User: What is the target, and where does the binder sit?

Expert: The target is a Bacillaceae protein annotated as "group-specific protein": MKKFTQLALTGAIVLGGLGMGAVADLPMVPGGQIQKAAAASAYGVSVNTTKANWTNSEGVHVMFKNDNSYEVKLVGQLQYLENGSWVNKGQSYEPYALPKEYFGYSLNPIGTDGTYRYRTAVYKVDSRAETFQGYVYTSNFYVK

The site spans a helical segment near its N-terminus, a strand and several loops. All structures and outcomes here are computed, so they are plausible but untested.

User: The starting nanobody, numbered sequentially along its chain, is: EVQLVESGGGLVQAGGSLRLSCVASGITISRNSMAWYRQPPGNERDWVATIFPDITKYADSVKGRFTVSRDNAKNTLYLQMNSLEPEDTATYYCWDYQAAIWGQGTLVTVSS

Co-folded model of the target and the binder:
């Protein structure tokens, strides 16, 4: 069975509803949501931006590592810090990553100044199912 | 039309070398993250390497033997493969993560 199916990656996303919020409404899991370290690594997946400070005209670069021995589906969602709460901010992507793969992509320019993070829902992929593992987050990054 | 076209595959003896090319048209690849994958006969596709704007990462099985480079003037991604082993036999594909496209592949056969 072919395992490599890649959805088109676009910055202003309508990915059949999946990219724009299909998993975005899951609450952050208290107490267990971030493994060990601060944000950026959990469930065998690491994610971060390539720098913390961005202008509002450049595309934010996000890097991932799948350190598992299995394939994962990674559903990313840009989030904006608004009045102490994280809200979804349009951009979402759903790539697959093979075992041990590094990869990355650029978001479209974020036109609004502020504090952001990129939330990634991690799914374990095998021949029968894609099973939600949890969320991993970039460190906060800043657009101005 | 956006296309990626791989070339440079062929039959080579174990211990030999090949350089694969992936020529992009319809997109500019200079700032994109791009990858090489391979599919051995009868097996699933494996990740080989990813080039980012500033760094390149490799699968453990090819590290030290394979090198990815990019010629922005020619809009072309390369895979230099040295010290080839029969286990490197596969169809090799390039991939552009931003455009989410891949080429048709080029076959590399490494004989013992």
């Amino acid at each position: 069975m072919k395992k490599f199916t890649q959805l088109a990656l676009t910055g202003a996303i309508v990915l059949g509803g999946l990219g724009m919020g299909a998993v975005a409404d899951l609450p952050m899991v208290p107490g267990g949501q971030i493994q060990k370290a601060a944000a950026a690594s959990a469930y065998g997946v690491s994610v971060n931006t390539t720098k913390a400070n961005w202008t509002n005209s450049e595309g934010v670069h996000v890097m991932f590592k799948n350190d598992n021995s299995y394939e994962v589906k990674l559903v990313g969602q840009l989030q904006y810090l608004e009045n102490g709460s994280w809200v979804n901010k349009g951009q979402s992507y759903e790539p697959y990553a093979l075992p041990k793969e590094y990869f990355g992509y650029s978001l479209n320019p974020i036109g609004t100044d502020g504090t952001y993070r990129y939330r990634t829902a991690v799914y374990k992929v095998d021949s029968r199912a894609e099973t939600f593992q949890g969320y991993v987050y970039t460190s906060n990054f800043y657009v101005k | 039309e956006v296309q990626l076209v791989e070339s440079g595959g062929g039959l080579v003896q174990a211990g030999g070398s090949l350089r694969l090319s992936c020529v992009a048209s319809g997109i500019t690849i200079s700032r994109n993250s791009m990858a090489w994958y391979r599919q051995p006969p009868g097996n699933e596709r494996d990740w080989v390497a990813t080039i980012f704007p500033d760094i390149t990462k490799y699968a453990d099985s090819v590290k030290g033997r394979f090198t990815v480079s990019r010629d922005n003037a020619k809009n072309t991604l390369y895979l230099q493969m040295n010290s080839l082993e029969p286990e490197d036999t596969a169809t090799y594909y390039c991939w552009d993560y931003q455009a989410a496209i891949w080429g048709q592949g080029t076959l590399v056969t490494v004989s013992s």

True or false: the K57A design binds the target less tightly than this one.

Expert: False; it is predicted to bind more tightly and becomes the working design. In CDR2, alanine packs against the target's Tyr102, as lysine does. The pose shifts: binder Ser33 gains a hydrogen bond to the backbone of target Gly104, and binder Phe52 trades target Tyr102 and Phe103 for His61. The benefit may lie in this rearrangement.

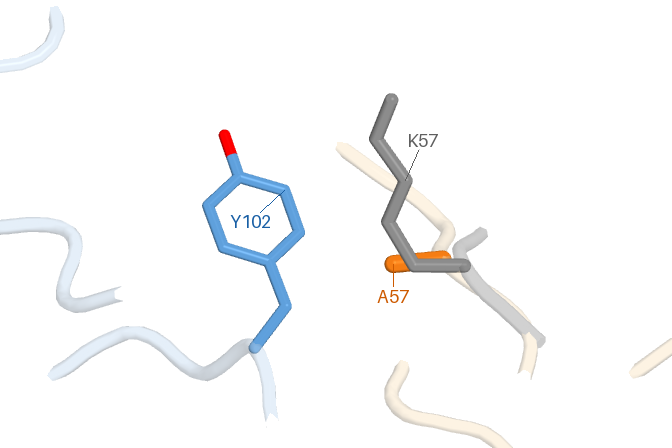
K57A beside target Tyr102, with the old side chain gray, the new one orange and target residues blue. Each close-up shows one of several predicted models, with close polar atoms joined by dashes; the discussion ignores those that don't recur across predictions.

User: Should D54L with A57T be considered a gain-of-binding design?

Expert: No, it is predicted to lose much of its binding, and no reliable pose emerges. Both positions are in CDR2. Leucine cannot reproduce Asp54's hydrogen bond to target His61, and threonine adds a branch beside target Tyr102. Either could be responsible.

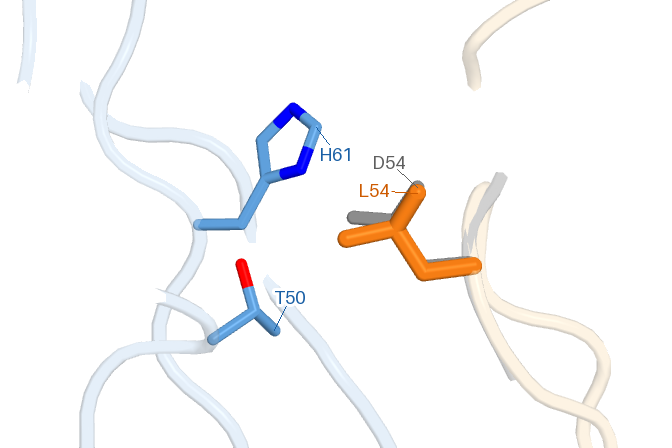
D54L laid onto the earlier pose, near target Thr50 and His61.

User: I'm curious whether A57V with A100L leaves the target bound more firmly.

Expert: No, far less firmly in the prediction, which finds no convincing placement. Ala57 rests against target Tyr102, while Ala100 in CDR3 only grazes target Gln6. A branched side chain at 57 may fit poorly, as the threonine design also suggests, but neither substitution appears alone.

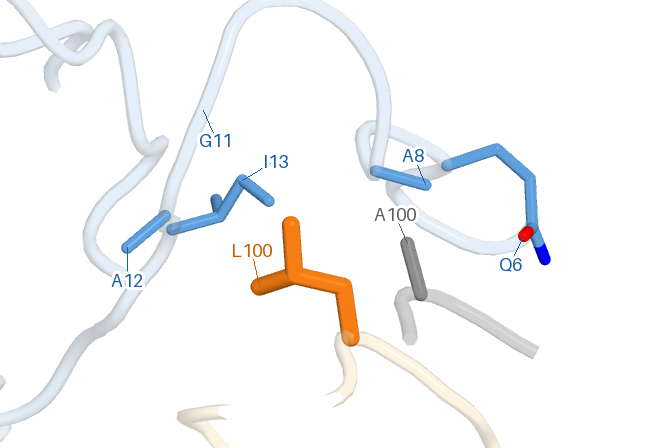
A100L with target Gln6, Ala8, Gly11, Ala12 and Ile13.

User: Tell me whether Y97L affects binding.

Expert: It seems to: predicted binding weakens sharply, leaving the pose uncertain. Tyr97 in CDR3 hydrogen-bonds to target Glu101 and packs against Phe103. Leucine has neither a hydroxyl nor an aromatic ring, so it probably serves both partners poorly.

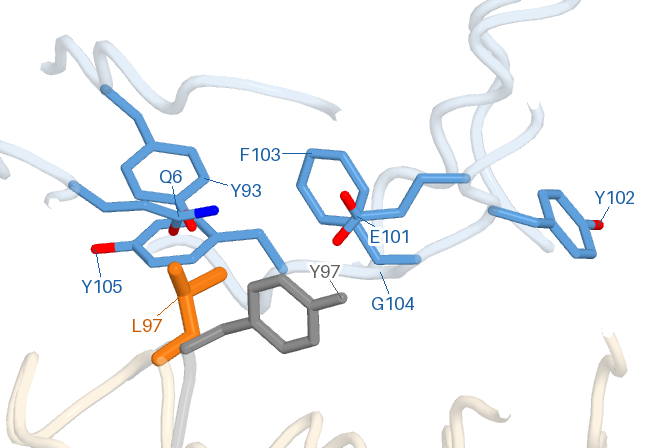
Y97L laid onto the earlier pose, near target Glu101 and Phe103.

User: True or false: the design with T50W and F52V binds less tightly than the working design.

Expert: True, far less tightly by prediction, with no dependable pose. In CDR2, Thr50 hydrogen-bonds to the backbone of target Tyr102 and packs against Tyr102 and Phe103. Phe52 covers target His61, Met63 and Gly104 through Ser106. Tryptophan may crowd the first spot and valine underfill the second, though their effects cannot be separated.

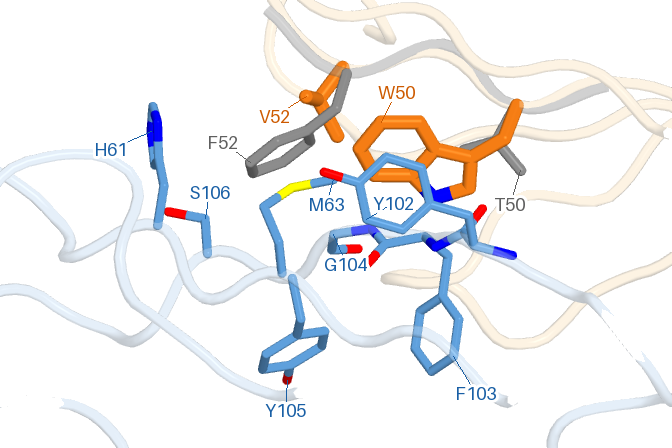
T50W and F52V laid onto the earlier pose, near target His61, Met63 and Tyr102 through Ser106.

User: Should P53I with A100K count as a gain in binding?

Expert: Yes, a gain is predicted, and this becomes the working design, with K57A retained. Ile53 in CDR2 packs against target His61, as proline does. Where alanine only brushes target Gln6, the binder's Lys100 packs against the target's Tyr93, plausibly through its long hydrocarbon stem. The pose shifts, and binder Gln98 gains packing against target Ser106. Neither mutation can take sole credit.

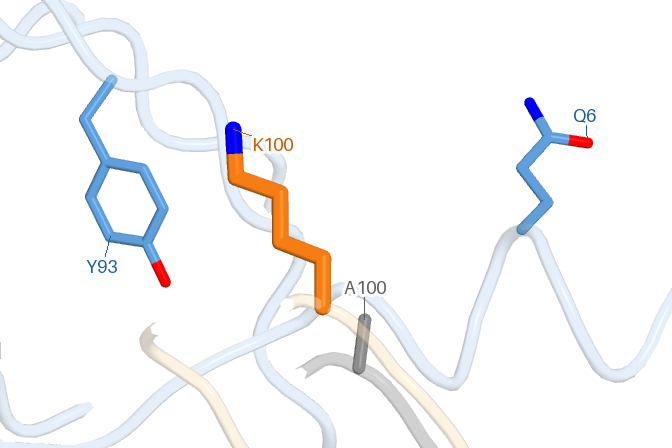
A100K with target Gln6 and Tyr93.

User: I'd like to know whether F52W with W95S holds the target more firmly.

Expert: No, less firmly according to the prediction. Trp52 keeps most of phenylalanine's partners, leaving target Ser106 and reaching Thr50 and Val62. Position 95 in CDR3 makes no consistent target contact either way. However, the pose moves, and the binder's framework residues Arg45, Tyr93 and Trp102 all lose target Phe4. That loss may explain the decline, and either mutation could cause it.

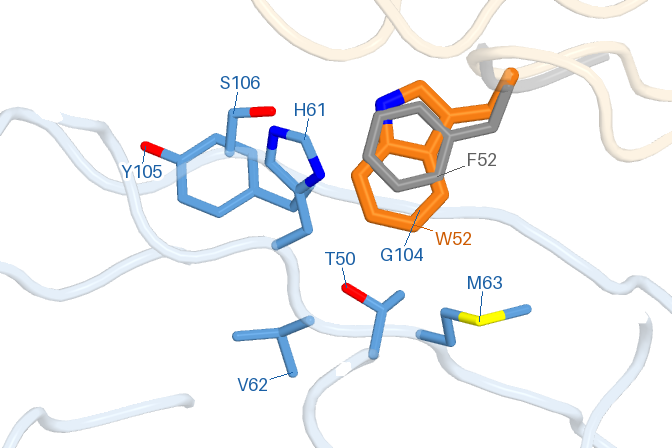
F52W with the old binder laid onto the new pose, near target Thr50, His61, Val62 and Met63.

User: Tell me whether S33N changes binding.

Expert: It seems to: modelled binding weakens greatly. Like serine, asparagine at this CDR1 position packs against target Gly104 and hydrogen-bonds to its backbone. Yet the pose shifts, and binder Gln98 loses its packing against target Ser106. The contacts explain little of so large a drop, but the space may suit only a small side chain.

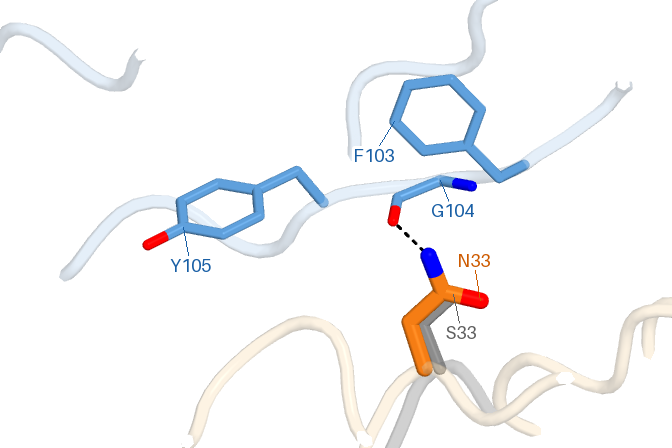
S33N with target Phe103, Gly104 and Tyr105.

User: True or false: I53R with Y97R binds less tightly than the working design.

Expert: True, it is expected to bind less tightly. Arg53 still packs against target His61. Arg97 keeps target Phe103, replaces tyrosine's hydrogen bond to Glu101 with a salt bridge, and both packs against and hydrogen-bonds to target Tyr93. But the pose shifts, binder Phe52 and Gln98 lose contacts with target Ser106, and binder Tyr93 leaves target Phe4. Those losses apparently outweigh the new charge pair.

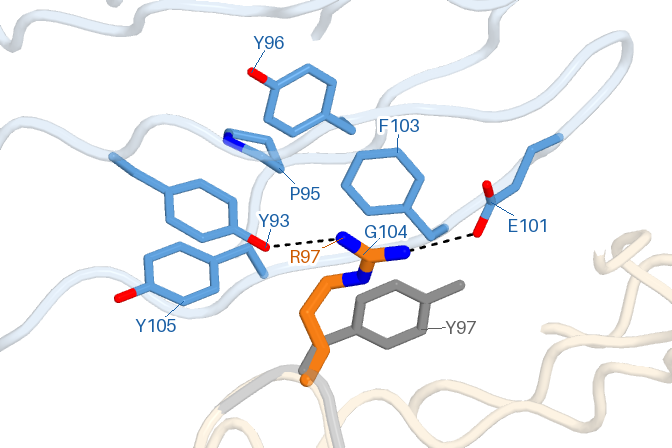
Y97R with target Tyr93, Glu101 and Phe103.

User: Should I53V be considered a gain-of-binding mutation?

Expert: No, it is predicted to be neutral, and Ile53 stays. The shorter valine only skims target His61, which suggests that isoleucine's closer packing contributes little.

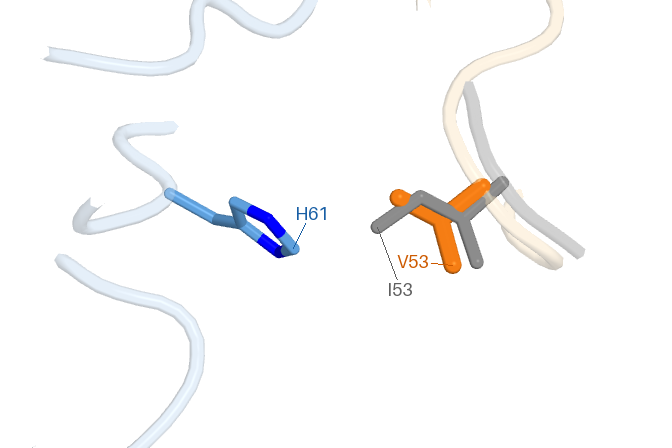
I53V beside target His61.

User: I'm curious whether S33E leaves the target bound more firmly.

Expert: No, the predicted hold is much weaker. Glutamate still touches target Gly104 but cannot donate serine's hydrogen bond to the backbone. As the pose shifts, binder Thr50 loses packing against target Tyr102, and binder Phe52 loses Met63 and Gly104. Together with S33N, this suggests that larger side chains displace the binder here.

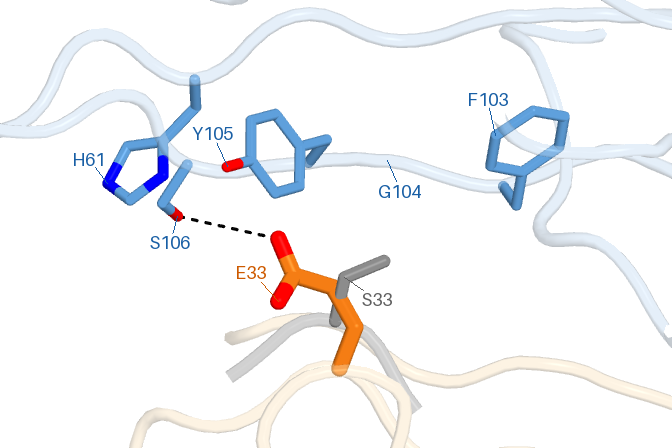
S33E with target His61 and Phe103 through Ser106.

User: Tell me whether the reversion A57K affects binding.

Expert: It doesn't appear to: predicted binding is about the same, and Ala57 stays. Both side chains pack against target Tyr102. In the shifted pose, binder Tyr97 gains a backbone hydrogen bond to target Tyr93, while binder Phe52 loses target Ser106 and binder Tyr93 loses target Phe4. Alanine's earlier advantage thus seems to depend on the rest of the sequence.

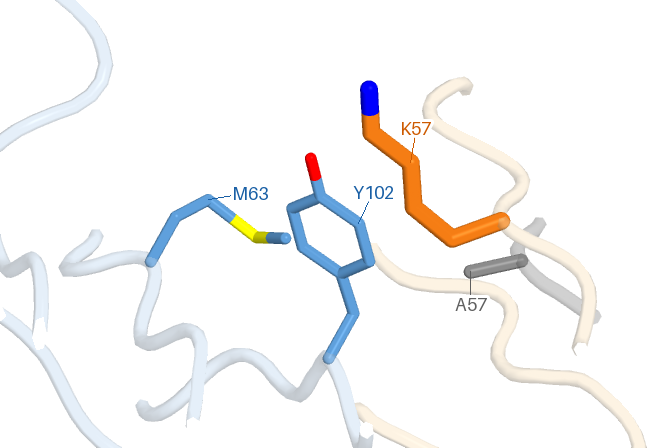
A57K with target Met63 and Tyr102.

User: True or false: the T50I design binds less tightly than the working design.

Expert: True, and the predicted loss is large. Isoleucine keeps the packing against target Tyr102 and Phe103 but lacks the hydroxyl that bonds to Tyr102's backbone. The pose moves, costing binder Gln98 its packing against target Ser106 and binder Trp102 its contact with target Phe4. Threonine's hydrogen bond and compact size probably help seat the binder.

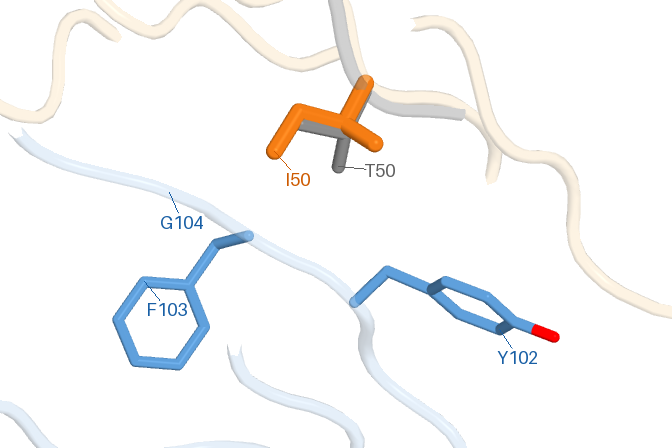
T50I with the old binder laid onto the new pose, near target Tyr102, Phe103 and Gly104.

User: Should F52T with K100L count as a gain in binding?

Expert: No, a heavy loss is predicted, without a trustworthy pose. Threonine removes the ring that spans target His61, Met63 and Gly104 through Ser106, while leucine replaces the lysine lying against target Tyr93. The missing ring is a plausible cause, but Leu100 also occurs in an earlier design that fares badly.

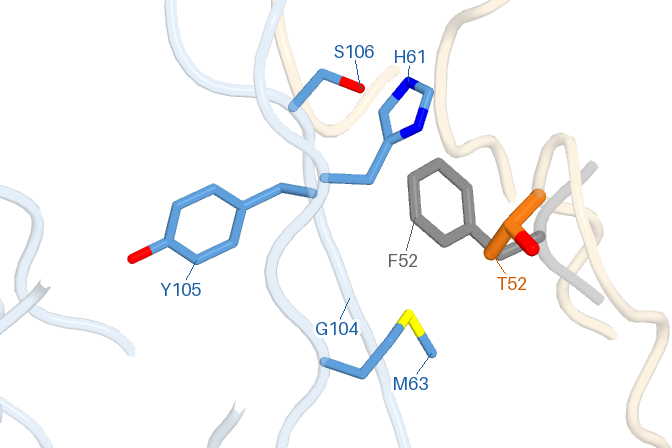
F52T with target His61, Met63, Gly104, Tyr105 and Ser106.

User: I wonder whether R31F with F52G holds the target more firmly.

Expert: No, far less firmly in the prediction, and the binder's placement is unresolved. Arg31 in CDR1 makes only glancing contact with target His61, whereas glycine at 52 removes a broadly packed side chain altogether. That makes F52G the likelier cause, though this remains an inference.

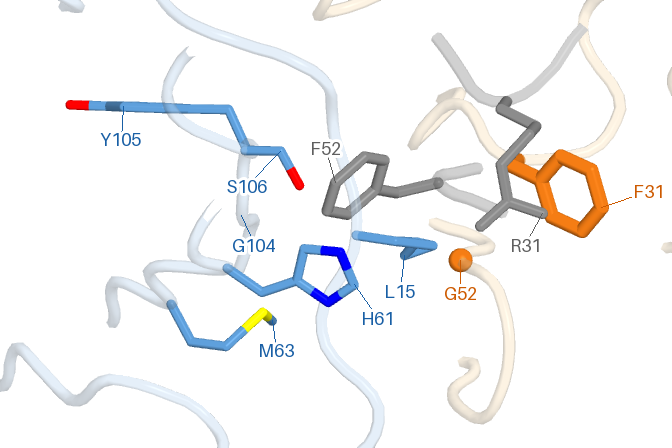
F52G and R31F with target Leu15, His61, Met63 and Gly104 through Ser106.

User: Which design comes out best overall?

Expert: The one carrying P53I, K57A and A100K, which has a confidently modelled interface and is predicted to bind far better than the start: EVQLVESGGGLVQAGGSLRLSCVASGITISRNSMAWYRQPPGNERDWVATIFIDITAYADSVKGRFTVSRDNAKNTLYLQMNSLEPEDTATYYCWDYQAKIWGQGTLVTVSS

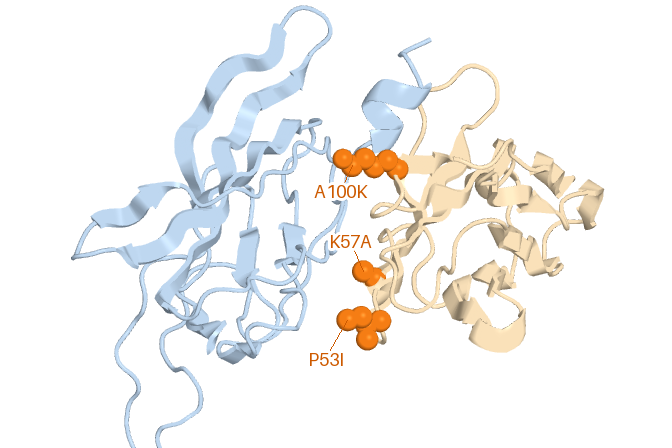
The final complex, with the target pale blue, the binder pale orange and side chains that differ from the start as orange spheres.

User: What does this target want from a binder?

Expert: The predictions favor a close fit along the target's loop from Glu101 to Ser106. On the binder, that means small hydroxyl side chains, Ser33 and Thr50, bonding to the loop's backbone, with Gln98 bonding to it further along. It also means aromatics: Tyr97 against target Glu101 and Phe103, and probably Phe52 across target His61 and Met63, although 52 never changes alone.

The binder's framework contributes too, with Tyr37 and Trp47 on the same loop and Arg45, Tyr93 and Trp102 on target Phe4. Binder position 53 accepts isoleucine or valine, 57 accepts alanine or lysine, and lysine at 100 sits well against target Tyr93.

The predictions argue against larger side chains at 33 or 50 and leucine at 97. More tentatively, they disfavor small residues at 52, branched ones at 57, and new contacts that come at the cost of those with target Phe4 and Ser106.